The starting design is a 76-residue minibinder that lays its second and third helices against a largely helical surface of its target, an HPt domain-containing protein from Actinomycetes. All structures and binding outcomes described here are computational predictions, and none comes from an assay.

Target sequence: MRGQENLPELSLPPTVIAGHLRTCAEELSALLRGDGSAATLSELSEVVTQLVAGQHALSHALAGLAGRMDVRNPALATVSPSEVEVLTEVLQAAACAVSCSAEELSDAEPLFEFTSDSAGPDTRV

Starting binder sequence: SKKEILESFKKQLNEVKETVKKHGIKDEFLQQSIDLLDKMIRNAEKETDPRIAALKIAAIESFLNFVKEWAKRRAQ

Backbone model:
Amino acid sequence: MRGQENLPELSLPPTVIAGHLRTCAEELSALLRGDGSAATLSELSEVVTQLVAGQHALSHALAGLAGRMDVRNPALATVSPSEVEVLTEVLQAAACAVSCSAEELSDAEPLFEFTSDSAGPDTRV
Amino acid sequence: SKKEILESFKKQLNEVKETVKKHGIKDEFLQQSIDLLDKMIRNAEKETDPRIAALKIAAIESFLNFVKEWAKRRAQ
């Protein structure tokens, strides 16, 4: 209970949430790679904005995953500290890479907006 | 050898740091990545288990190649 109201509140397991993320990414990919109908430039600009924010959130999730793999955690007492260290380094590096991708995409946002303004935001591509 | 491989990584990372300084690159995530690579290399230098050292070297190599390309794009 998060203490908001007396109604029960359930958090979905991280595995279920990650599965939904995968499915949503696959559906978006199908739509944008030509399996879906044409979209307006305004809609595509909003997709870019959401993808920038989504990548930042994913980077934070990867960093959180790395943080759970702390060698001081007694649940990991049977695991070599060096093996845990490699795992956290890989996860932290992945988080950094995803943040870099978010920043690259963020640099494209004003270019997308300029294109939309020039061709008309209701133009379908 | 491990020593030669890690010295090559240090040289490559130093070249990235020089590129960042020369071009005045202001990218906090690139800087965080450089700092993480410094830490990963130090941890690999201290590693005595050859199997774990190989895993650390592979992780450094993969991430360093990514960071080198990142710095090149920012230098444009």

In the middle of the site, binder Leu36, Phe63, Phe66 and Trp70 cover a patch formed by target Gln92, Ala93, Cys96, Ala97 and Cys100. Acidic residues flank this patch. On one side, binder Met40, Asn43, Glu47, Arg51, Ile52 and Lys56 meet the target between Ser82 and Glu89. On the other, binder Arg73 and Arg74 form salt bridges around target Glu104 and Asp107, while binder Phe29 rests on target His56, Ser99 and Glu103. Each variant is made from and compared with the reference, the best design up to that point, which is initially the starting design.

The variant changing phenylalanine 66 to isoleucine is predicted to bind about as tightly as the reference. On binder helix 3, Phe66 lies against target Ala97 and Cys100, whereas isoleucine only grazes Ala97. The ring's additional contact therefore seems to contribute little. Phe66 stays.

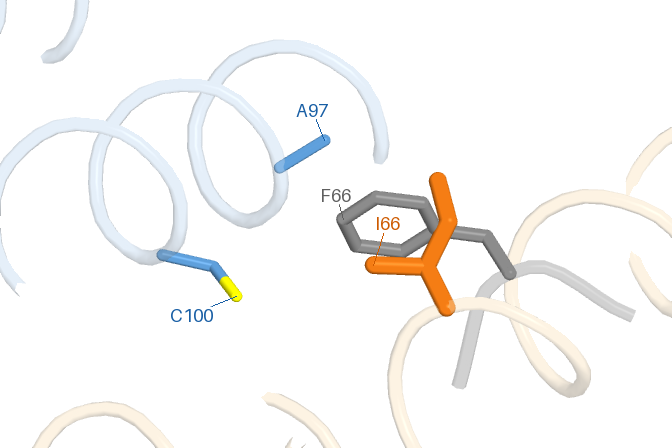
Phenylalanine 66 to isoleucine, with the old side chain in gray, the new one in orange, and target Ala97 and Cys100 in blue. Each close-up shows one of several predicted models, with close polar atoms joined by dashes; the discussion ignores those that don't recur across predictions.

On this prediction, changing arginine 51 to glycine would make little difference to binding. Arg51, on binder helix 3, forms a salt bridge with target Glu83, and glycine has no side chain to replace it. Exposed ion pairs often yield little net energy because water solvates the separated charges well, which may apply here. The reference is unchanged.

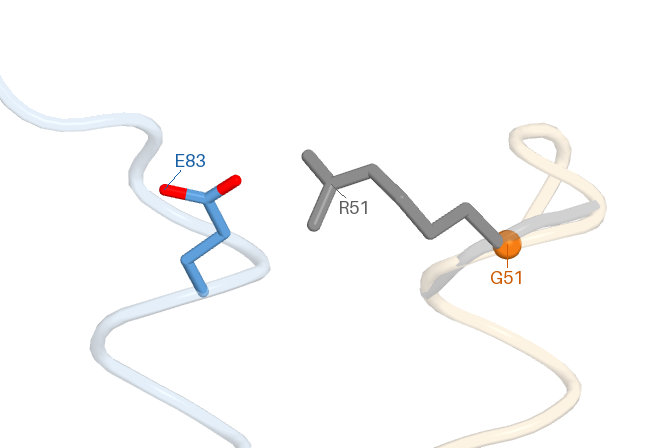
Arginine 51 to glycine, shown with target Glu83.

Relative to the reference, isoleucine 52 to glutamine seems to disfavor formation of the modelled complex. Ile52, on binder helix 3, sits against target Ser82 and Glu83. The variant cannot be placed reliably, so its contacts offer no explanation, although a flexible polar amide may be a poor replacement for a compact hydrophobic group. Ile52 is kept.

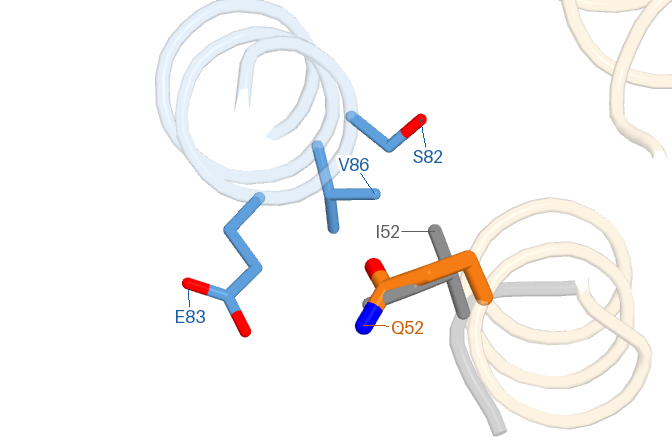
Isoleucine 52 to glutamine, shown with target Ser82, Glu83 and Val86.

Following substitution of phenylalanine 63 to tyrosine, the target is expected to be bound far worse than by the reference. Phe63 projects from binder helix 3 onto target Ala93 and Cys96, and the variant's binding geometry is uncertain. Tyrosine adds only a hydroxyl, which suggests that this nonpolar patch lacks either room or a hydrogen-bond partner for it. The substitution is dropped.

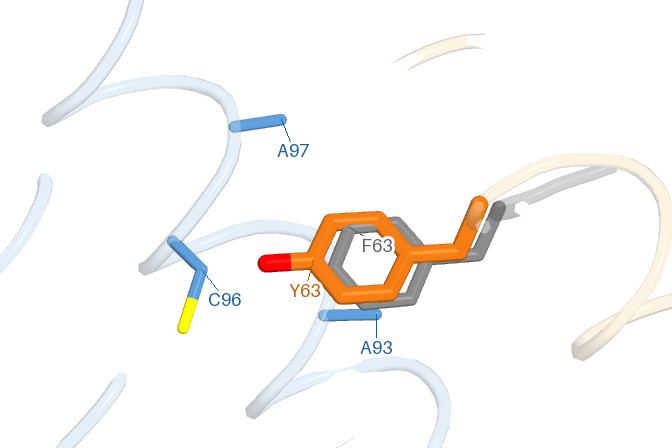
Phenylalanine 63 to tyrosine, shown with target Ala93, Cys96 and Ala97.

For lysine 56 to serine, the computed effect on binding is unfavorable. Lys56, on binder helix 3, pairs its charge with target Glu85 and rests against target Val86. No dependable arrangement emerges for the variant, but serine is short and neutral and probably cannot supply either interaction. The reference stands.

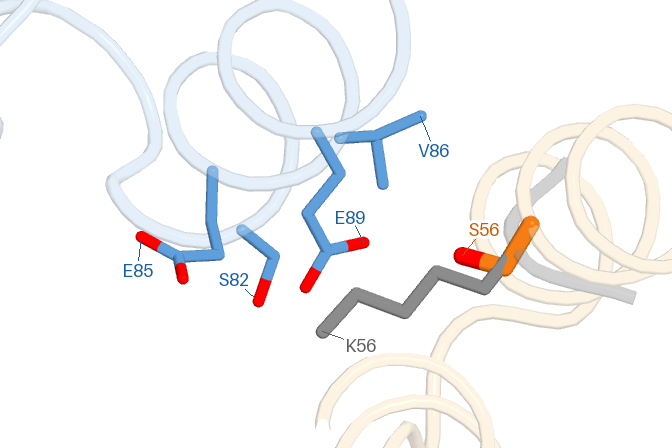
Lysine 56 to serine, shown with target Ser82, Glu85, Val86 and Glu89.

The variant changing phenylalanine 63 to leucine is predicted to bind less tightly than the reference. Leucine preserves the hydrophobic character of the ring that covers target Ala93 and Cys96, but it is smaller and branched. Its placement is unresolved, so a poorer fit to the patch is only an inference. Phe63 is retained.

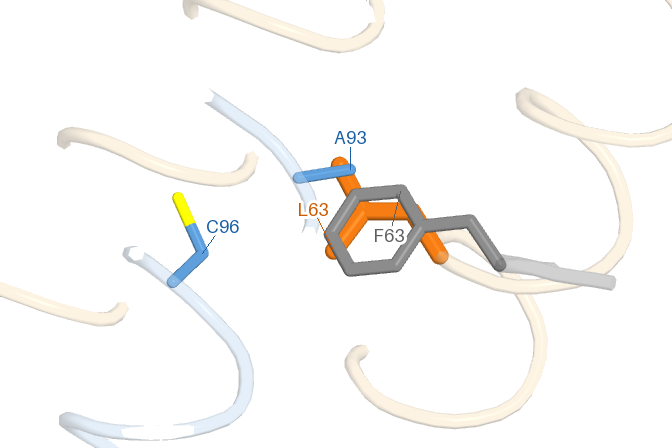
Phenylalanine 63 to leucine, shown with target Ala93 and Cys96.

As modelled, changing lysine 56 to arginine would make binding stronger. Arginine keeps the salt bridge to target Glu85 and the contact with Val86, and adds a salt bridge to target Glu89. These glutamates lie one helical turn apart, and the longer side chain with its broad guanidinium group appears better able to span them than lysine. The Arg56 variant becomes the reference.

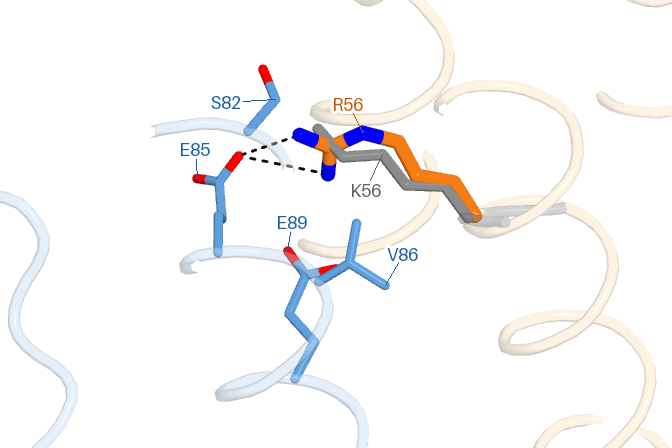
Lysine 56 to arginine, shown with target Ser82, Glu85, Val86 and Glu89.

Relative to this new reference, phenylalanine 63 to leucine is predicted to disfavor complex formation strongly. Where the binder's ring sits on target Ala93 and Cys96, leucine again has no well-defined placement. The arginine at binder position 56 does not appear to compensate for loss of the ring, and the substitution is not adopted.

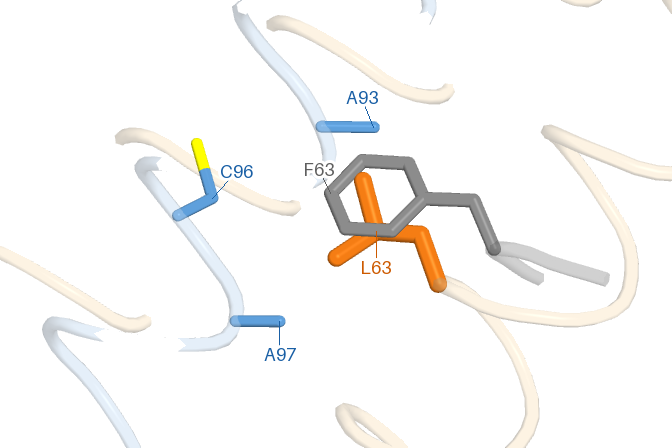
Phenylalanine 63 to leucine, shown with target Ala93, Cys96 and Ala97.

After substitution of leucine 36 to arginine, the target is expected to be bound much more weakly. Leu36, on binder helix 2, lies against target Gln92 and Ala93. Arginine keeps these contacts, hydrogen-bonds to Gln92 and reaches target Cys96, but binder Asn43 loses its packing against target Glu85. The cost of burying a charge beside the nonpolar patch, together with that disturbance, plausibly outweighs the added contacts. Leu36 stays.

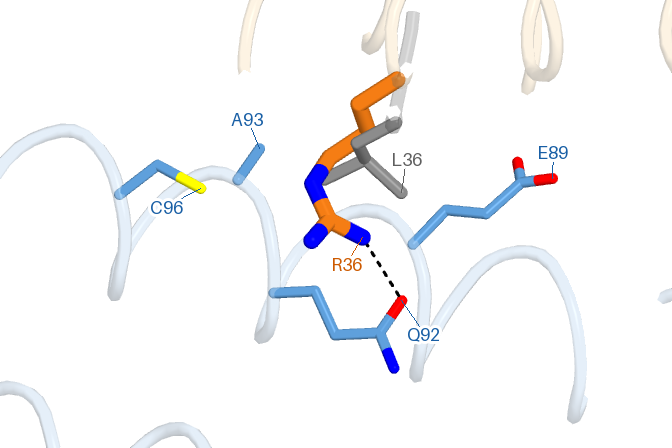
Leucine 36 to arginine, shown with target Glu89, Gln92, Ala93 and Cys96.

For phenylalanine 63 to methionine, the predicted effect on binding is strongly unfavorable. Methionine still touches target Ala93 and Cys96, although binder Asn43 no longer rests against target Glu85. Reaching the same residues does not guarantee the same fit, and a flexible thioether chain may seat the binder less firmly than a flat, rigid ring. The reference is unchanged.

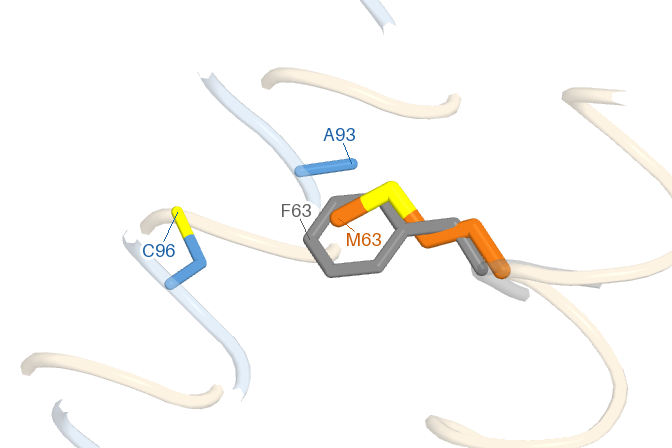
Phenylalanine 63 to methionine, shown with target Ala93 and Cys96.

The variant changing tryptophan 70 to tyrosine is computed to bind more tightly than the reference. Trp70, on binder helix 3, contacts target Cys100, while tyrosine lies against both Cys100 and Glu104. Here the nonpolar patch gives way to acidic residues, a boundary that may suit a smaller ring with a polar tip. Tyr70 is carried forward with Arg56 in the new reference.

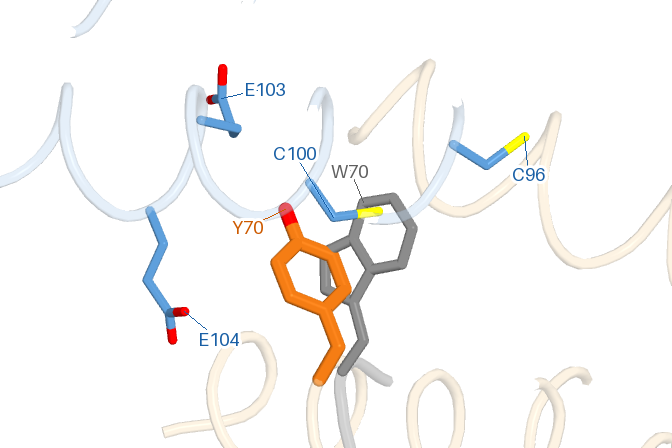
Tryptophan 70 to tyrosine, shown with target Cys96, Cys100, Glu103 and Glu104.

On this prediction, changing asparagine 43 to lysine would weaken binding. Asn43, on binder helix 2, hydrogen-bonds to target Glu85 and Glu89. Lysine lies along Glu85 and forms a salt bridge with it, but gives up the link to Glu89. With binder Arg56 already serving these glutamates, another positive charge may be worth less than an amide that engages both. Asn43 is kept.

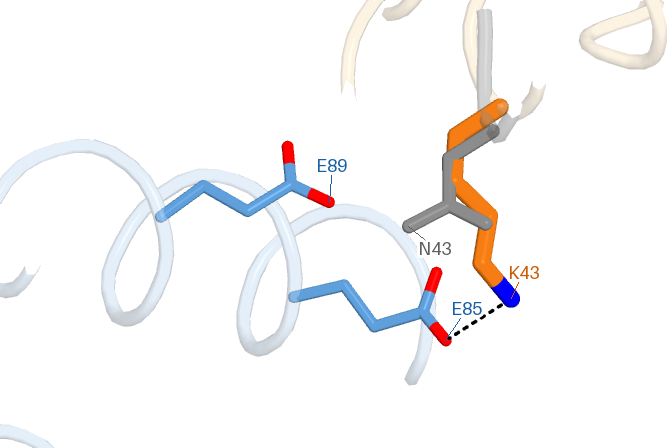
Asparagine 43 to lysine, shown with target Glu85 and Glu89.

Compared with the reference, leucine 30 to tryptophan appears to disfavor formation of the predicted complex. Leu30, on binder helix 2, only brushes target Cys100, and tryptophan finds no consistent contact with the target. Meanwhile, neighboring binder Phe29 loses its contacts with target His56 and Glu103, suggesting that the bulky indole disrupts local packing. Leu30 stays.

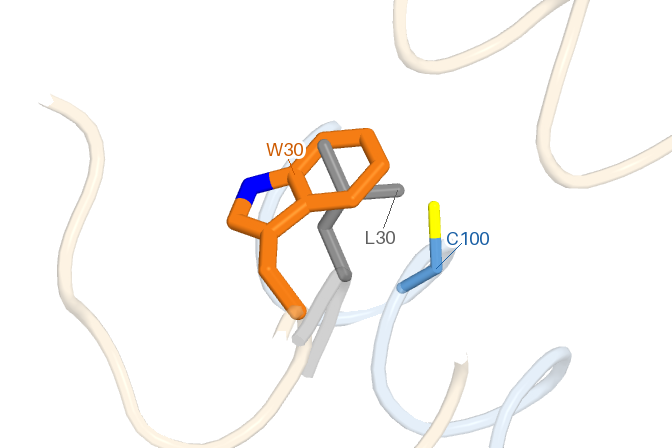
Leucine 30 to tryptophan, shown with target Cys100.

Following substitution of arginine 51 to lysine, the target is expected to be bound about as well as by the reference. Lysine keeps the positive charge but maintains neither the salt bridge to target Glu83 nor any other persistent contact. Together with the glycine variant, this implies that the bridge is dispensable. The reference keeps Arg51.

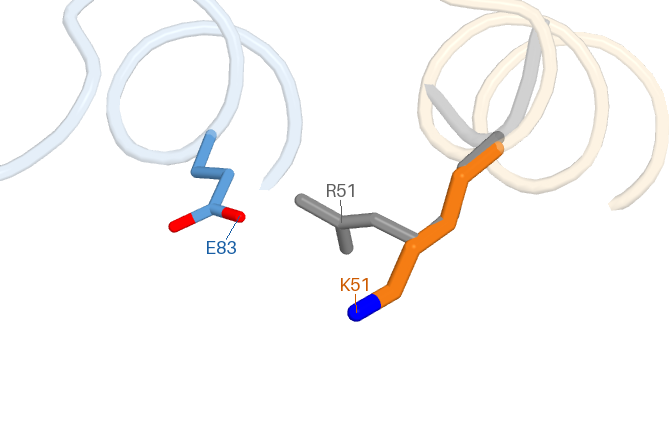
Arginine 51 to lysine, shown with target Glu83.

For phenylalanine 63 to tyrosine, now in a binder carrying Arg56 and Tyr70, the computed verdict on binding is strongly unfavorable. Tyrosine lies on target Ala93 and Cys96 as phenylalanine does, so the contacts alone do not explain the loss. Crowding or desolvation of the hydroxyl remains a reasonable inference. Phe63 is retained.

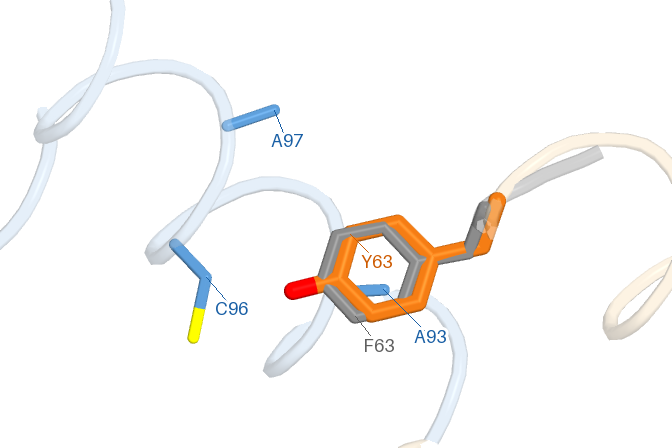
Phenylalanine 63 to tyrosine, shown with target Ala93, Cys96 and Ala97.

The variant changing phenylalanine 29 to proline is predicted to bind more tightly than the reference. In the reference, binder Phe29 contacts target His56, Ser99, Cys100 and Glu103. Proline keeps all but His56, so the gain is not evident from the contacts. The position lies near the start of binder helix 2, where proline is often well tolerated and may help set the backbone in its bound shape. Pro29 is carried forward.

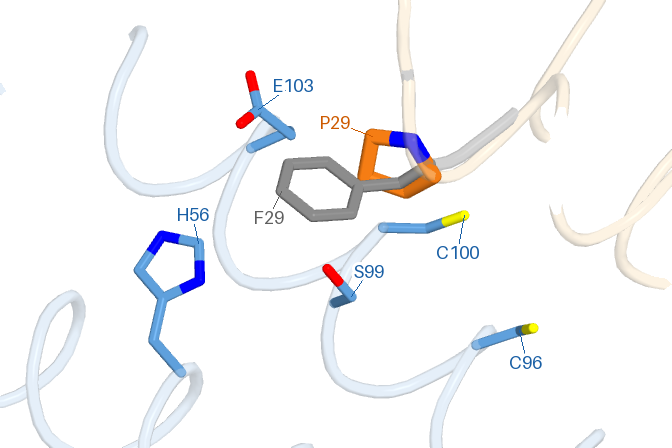
Phenylalanine 29 to proline, shown with target His56, Cys96, Ser99, Cys100 and Glu103.

The best design overall combines lysine 56 to arginine, tryptophan 70 to tyrosine and phenylalanine 29 to proline. It is predicted to bind far better than the starting design, and its interface is modelled with confidence.

Final binder sequence: SKKEILESFKKQLNEVKETVKKHGIKDEPLQQSIDLLDKMIRNAEKETDPRIAALRIAAIESFLNFVKEYAKRRAQ

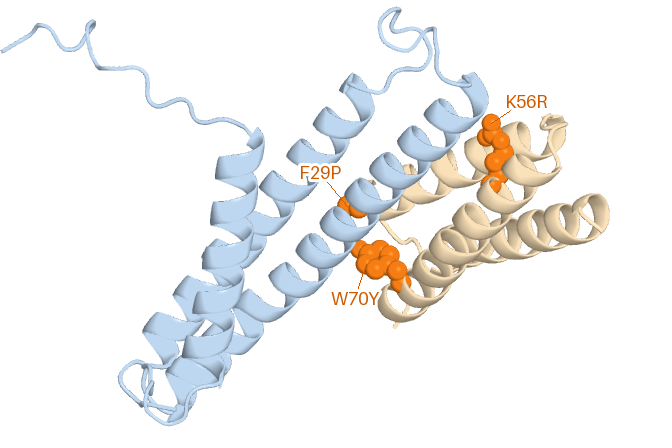
The whole final complex, with the target in pale blue, the binder in pale orange, and binder Pro29, Arg56 and Tyr70 as orange spheres.

Against this target, the predictions favor a binder with a closely fitted nonpolar center. Binder position 63 is best served by phenylalanine over target Ala93 and Cys96, since tyrosine, leucine and methionine all lower predicted binding. Beside it, leucine at binder position 36 is much preferred to arginine. Toward target Cys100, Glu103 and Glu104, the predictions favor tyrosine over tryptophan at binder position 70 and proline over phenylalanine at position 29, so larger side chains are not necessarily an advantage.

At the other end, they favor side chains that engage target Glu85 and Glu89 together, namely arginine at binder position 56 and asparagine at position 43, with hydrophobic isoleucine nearby at position 52. Binder positions 51 and 66 tolerate the replacements tried. The changes to avoid, on these predictions, are altering the ring at binder position 63, placing a positive charge at 36, adding bulk at 30, introducing a polar amide at 52, shortening 56 to a neutral side chain, and trading the bridging amide at 43 for lysine simply because the target surface is acidic.